Scientist: The target is a DUF3558 domain-containing protein from Saccharopolyspora.

Target sequence: MLRRATLTAVSLLAVLGASACSPGSTTPPKTPPTESATTTSSAAPKVENPKNLKAITDACQLLTKDQISQLGGDAGSQPPEESKSKYDESQCKWRSDAFTAYAAINTKAGGLAKIMEAAESSDNFKQTQVGGYQGARVDEQSNLCRIELAIADDQSLEVNYFKNAGGTPEMNDPCGYAEKITGEALKNVPDA

Starting minibinder: QKLTKKELESKAQDTAQDLYVNGATEDEAGDEDLAEYYENMNEEQYNEVYDKLYYKFKDEYGLQ

None of these binders has been made or tested, and all structures and outcomes are computed predictions.

What happens with Tyr20Phe + Val21Leu + Tyr61Phe in the binder?

Colleague: A large predicted loss, with no reliable placement on the target. In the starting design, Tyr20 on helix 1 hydrogen-bonds to the target's Asp139 and, like Tyr61 on helix 3, rests against its Leu144 and Phe162. The binder's Val21 sits on target Tyr102, Asn160 and Phe162. Phenylalanine cannot make the bond to Asp139, and leucine may crowd its site, but the effects can't be separated.

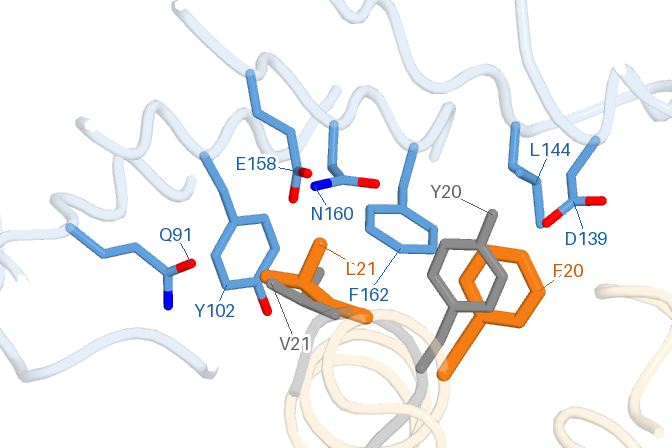
Val21Leu and Tyr20Phe laid onto the earlier pose near target Tyr102, Asp139 and Phe162, with old side chains gray, new ones orange and target residues blue. Only one of the repeated predictions is pictured each time, with dashes for its possible hydrogen bonds; some don't hold up in repeat predictions, and the text doesn't count them.

Scientist: What about Ser10Ala + Val21Ala + Glu60Gln?

Colleague: The prediction is essentially unchanged, so the starting design remains the running best. Ala10 gives up the serine's hydrogen bonds to target Arg95, and Gln60 loses the glutamate's bond to target Asn143. Ala21 still meets the target's Tyr102 and Asn160 but no longer its Phe162, while the binder's Tyr20 gains contact with Asn160. A smaller side chain seems tolerable at 21, at least in this combination.

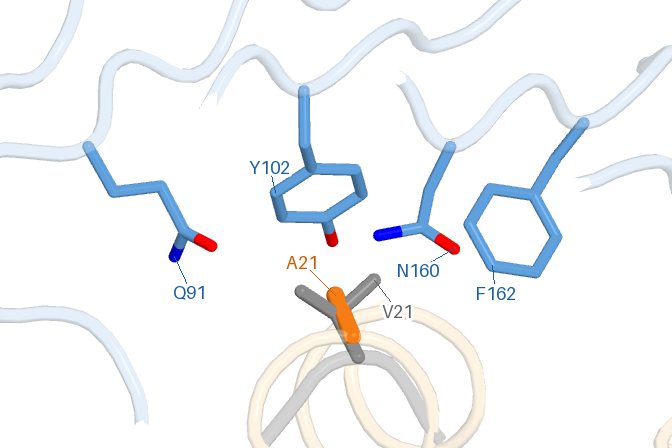
Val21Ala with target Gln91, Tyr102, Asn160 and Phe162.

Scientist: And Asp18Asn by itself?

Colleague: No real difference is predicted. Asp18, on helix 1, forms a salt bridge with target Lys93 and hydrogen-bonds to target Tyr102. Neutral asparagine only grazes Tyr102. The binder's Asp14 also loses its salt bridge to target Arg95, and its Gln17 stops packing against Tyr102. The contacts don't explain why this costs so little.

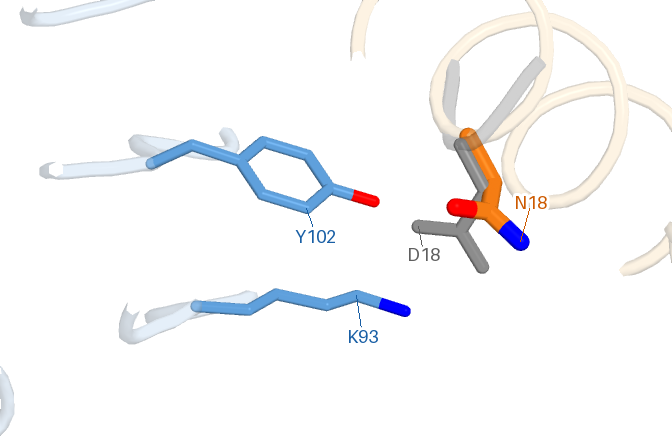
Asp18Asn with target Lys93 and Tyr102.

Scientist: How does Asn22Gln do?

Colleague: It comes out level with the running best. The binder's Asn22 only brushes the target's Lys84, Ser85, Lys86 and Gln91. The longer glutamine reaches the backbone of Lys84 and Lys86 and forms hydrogen bonds. These may gain little because they replace bonds to water.

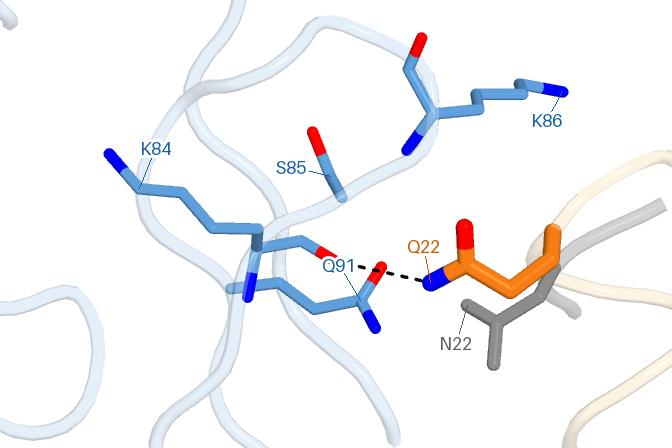
Asn22Gln with target Lys84, Ser85, Lys86 and Gln91.

Scientist: Suppose it is combined, as Gln17Met + Asn22Gln + Glu60Leu?

Colleague: That is neutral in the predictions too. The binder's Gln17 hydrogen-bonds to target Arg95, Thr100 and Asn164 while lying against Tyr102 and Phe162. Methionine drops those bonds but keeps the aromatic contacts and packs against Thr100. Gln22 again bonds to the target backbone, and Leu60 exchanges the bond to target Asn143 for contact with Leu144 and Phe162. Nonpolar packing may make up for the lost polar contacts.

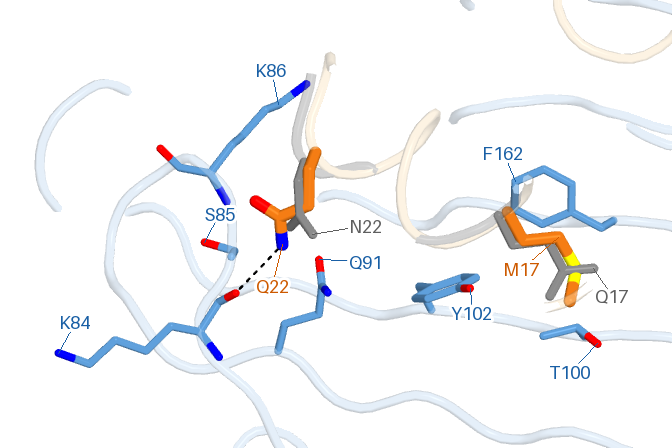
Gln17Met and Asn22Gln, with the old binder laid onto the new pose, near target Lys84, Lys86, Thr100, Tyr102 and Phe162.

Scientist: What does Gln17His + Asp18Met + Tyr61Ala give?

Colleague: This mutant suffers a large predicted loss, and its position on the target is uncertain. A rigid histidine may not reproduce Gln17's hydrogen bonds, methionine cannot pair with target Lys93, and alanine removes the ring that lay on target Leu144 and Phe162. Any or all could be responsible.

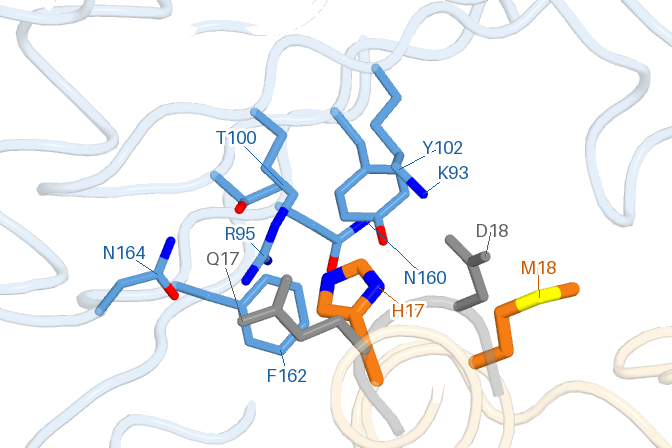
Gln17His and Asp18Met laid onto the earlier pose near target Lys93, Arg95, Thr100, Tyr102 and Asn164.

Scientist: How about shortening a side chain with Gln13Asn?

Colleague: Predicted binding holds about steady. Gln13, on helix 1, hydrogen-bonds to the target's Arg95 and Asn164, whereas asparagine keeps only Asn164. The binder shifts, and its Gln17 also lets go of Arg95. Some bonds to that arginine appear dispensable. The running best is still the starting design.

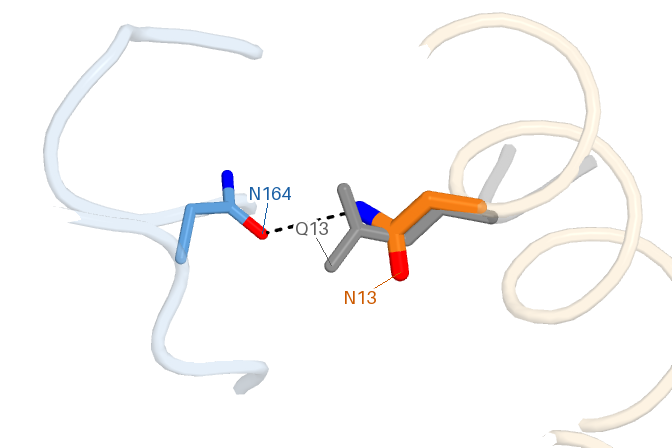
Gln13Asn with target Asn164, the old binder laid onto the new pose.

Scientist: And Asp14Ser + Asp33Glu + Glu39Leu?

Colleague: A large predicted gain, and this becomes the running best. Asp14, on helix 1, formed salt bridges with target Lys93 and Arg95. Serine hydrogen-bonds to Lys93 and still lies against Arg95. Positions 33 and 39, on helix 2, have no lasting target contact before or after.

The binder settles differently, adding packing between its Gln13 and target Arg95, its Gln17 and target Thr100, and its Glu43 and target Gln141. Its Glu60 loses the bond to target Asn143. The small serine may let helix 1 sit more snugly, or the helix 2 changes may act through the fold. No single change can take the credit.

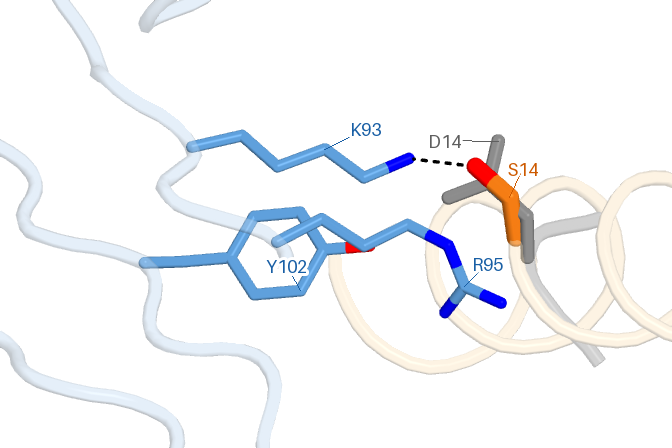
Asp14Ser with target Lys93, Arg95 and Tyr102.

Scientist: On that background, what about Gln13Asn + Asp18Gln + Tyr46Gly?

Colleague: The predicted loss is large. Asn13 is left just skimming target Asn164. Gln18 lacks the aspartate's salt bridge to target Lys93 and its hydrogen bonds to Tyr102. Glycine removes the helix 3 ring that rested on target Phe162, and may loosen that helix. As the binder moves, its Ser10, Ser14 and Gln17 each lose contacts with target Arg95. Gln13Asn was tolerated on the starting design, which casts suspicion on the other changes without settling the matter.

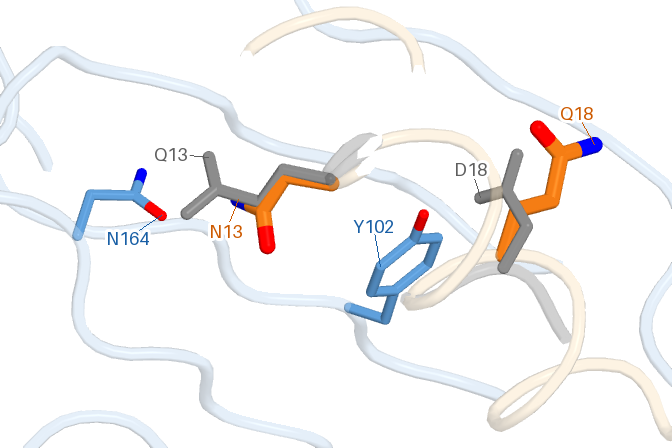
Gln13Asn and Asp18Gln with target Tyr102 and Asn164, the old binder laid onto the new pose.

Scientist: What does Leu63Val do?

Colleague: It makes no appreciable predicted difference, although the pose moves. Position 63 is in the binder's tail, where neither side chain stays in contact with the target. It isn't kept.

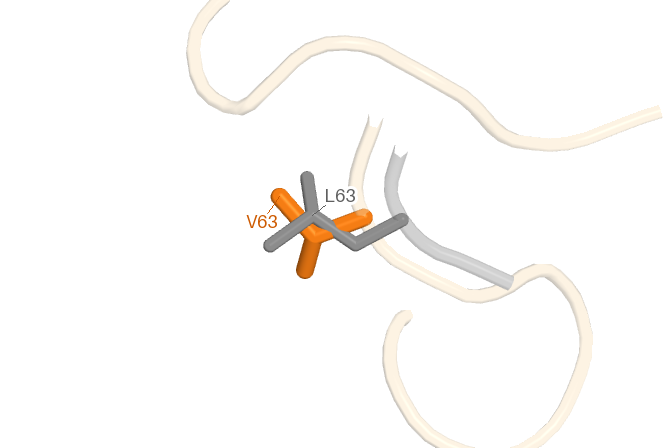
Leu63Val, with no target residue near enough to draw.

Scientist: And Lys6His + Leu39Glu + Met41Leu?

Colleague: Together they bring a large predicted loss. The binder's Lys6 only grazed target Asp97, and histidine makes no lasting contact. Neither do 39 and 41, before or after. Yet the binder shifts: its Gln13 stops packing against target Arg95, and its Glu43 loses contact with target Gln141 and a bond to the Ser142 backbone. The effect may pass through the binder's fold. Undoing Glu39Leu could be part of it, but that isn't isolated.

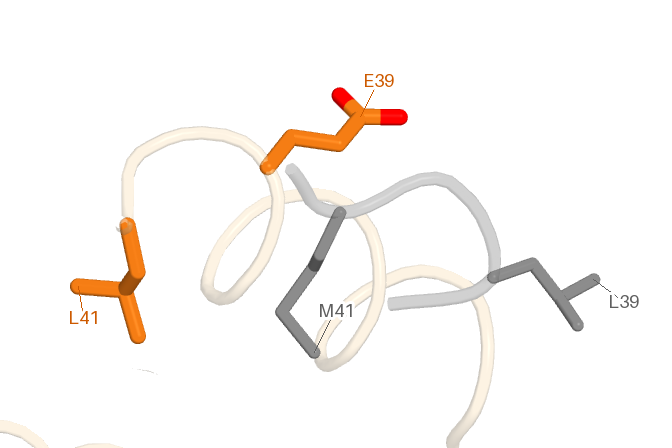
Met41Leu and Leu39Glu, the old binder laid onto the new pose, with no target residue near enough to draw.

Scientist: What happens with Glu32Pro?

Colleague: There is a clear predicted gain, so it joins the running best. Neither residue at this helix 2 position makes lasting contact with the target, so the contacts offer no explanation. Proline restricts the backbone and might steady the binder's shape, but that is conjecture.

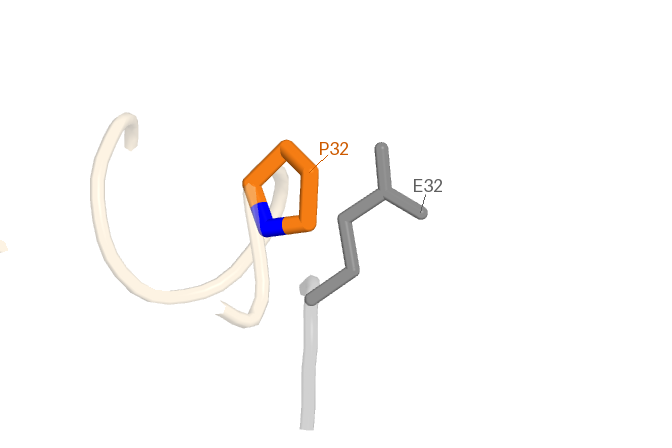
Glu32Pro, the old binder laid onto the new pose, with no target residue near enough to draw.

Scientist: How does Asp18Gly + Val21Glu + Asn42Leu fare?

Colleague: It gives a large predicted loss and no dependable pose. Glycine removes the side chain that paired with target Lys93 and may weaken helix 1. Glutamate puts a longer, charged group where valine lay against target Tyr102, Asn160 and Phe162. The binder's loop residue Asn42 had only brushed target Gln141. The helix 1 changes are the likelier causes, though that is an inference.

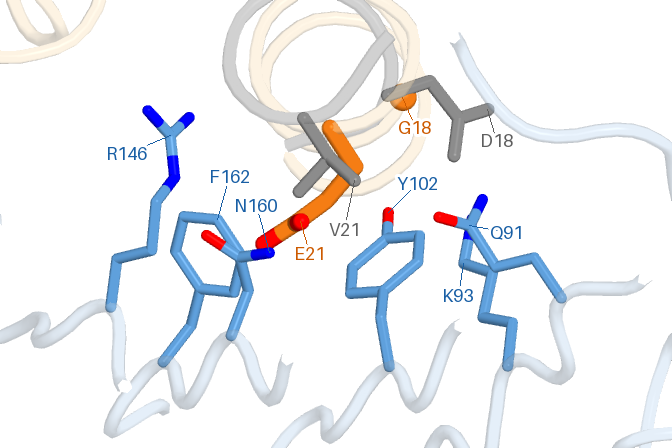
Val21Glu and Asp18Gly laid onto the earlier pose near target Lys93, Tyr102, Asn160 and Phe162.

Scientist: What about Ala16Val + Pro32Glu + Lys58Glu?

Colleague: The prediction hardly moves, and the running best stands. None of these binder positions has a lasting target contact, though its Tyr20 loses the hydrogen bond to target Asp139. The proline is removed here with no evident cost, so either the other changes compensate or its benefit depends on context.

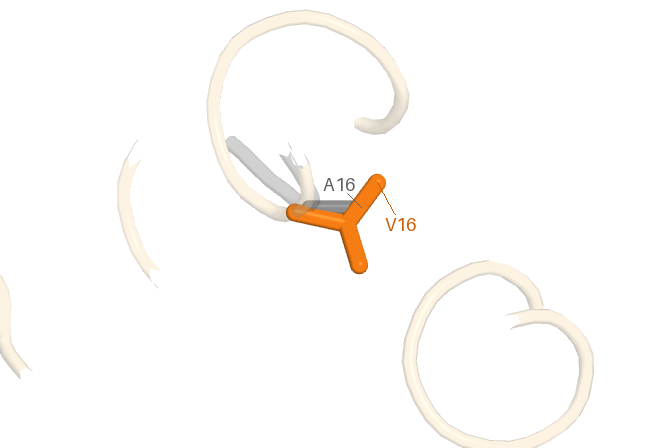
Ala16Val, with no target residue near enough to draw.

Scientist: And Tyr46Asp?

Colleague: That single change causes a large predicted loss. The binder's Tyr46 lies against target Leu144 and Phe162, while aspartate makes no lasting contact. The binder shifts, and its Ser10 and Gln13 lose their hydrogen bonds to target Arg95. New contacts, from binder Gln17 to target Tyr102 and from binder Tyr38 to target Asn143, don't compensate. A small charged group is poorly suited to that nonpolar patch. Together with the mutant containing Tyr46Gly, this suggests that the ring helps hold the whole binder in place.

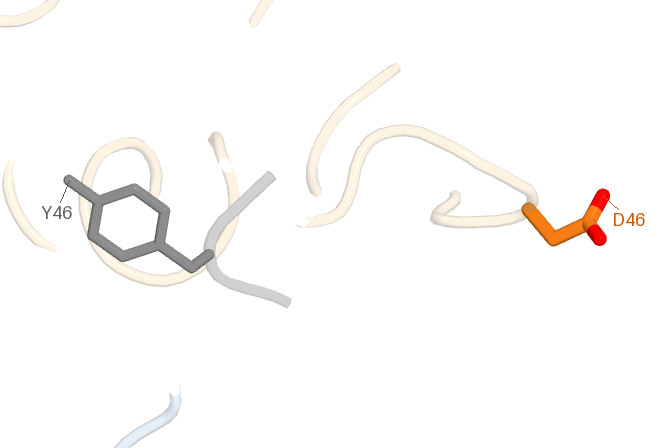
Tyr46Asp, the old binder laid onto the new pose, with no target residue near enough to draw.

Scientist: Which design is best overall?

Colleague: The one carrying Asp14Ser + Glu32Pro + Asp33Glu + Glu39Leu. It shows a large predicted gain over the start, and its interface is modelled with confidence.

Final sequence: QKLTKKELESKAQSTAQDLYVNGATEDEAGDPELAEYYLNMNEEQYNEVYDKLYYKFKDEYGLQ

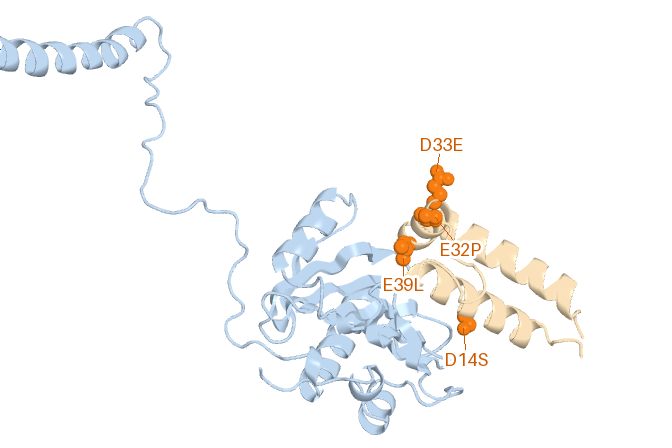
The whole final complex, with the target pale blue, the binder pale orange and side chains that differ from the start as orange spheres.

Scientist: So what does this target want from a binder?

Colleague: The predictions favor nonpolar cover for the target's Tyr102, Leu144 and Phe162, with polar contacts around it. On the binder, that means tyrosines at 20 and 46, the evidence being strongest for 46, and a compact residue such as valine at 21.

Along helix 1, Ser10, Gln13, Ser14 and Gln17 engage target Arg95, while Ser14 and Asp18 meet target Lys93. Small or amide-bearing polar side chains suit this stretch, though several bonds can be lost, and methionine was tolerated at 17 in combination. At the edge, the binder's Asn22 bonds to target Gln91, its Met41 backbone to Gln141, and its Glu43 to Gln141 and Ser142. The predictions also favor keeping the final helix 2, although its changed residues have no lasting target contact.

Above all, avoid replacing the ring at 46 with a small or charged residue. Be wary of larger side chains at 21, of glycine, methionine or glutamine at 18, and of replacing Tyr61, though those losses all came in combinations. Extra hydrogen bonds or salt bridges do not by themselves ensure a predicted gain.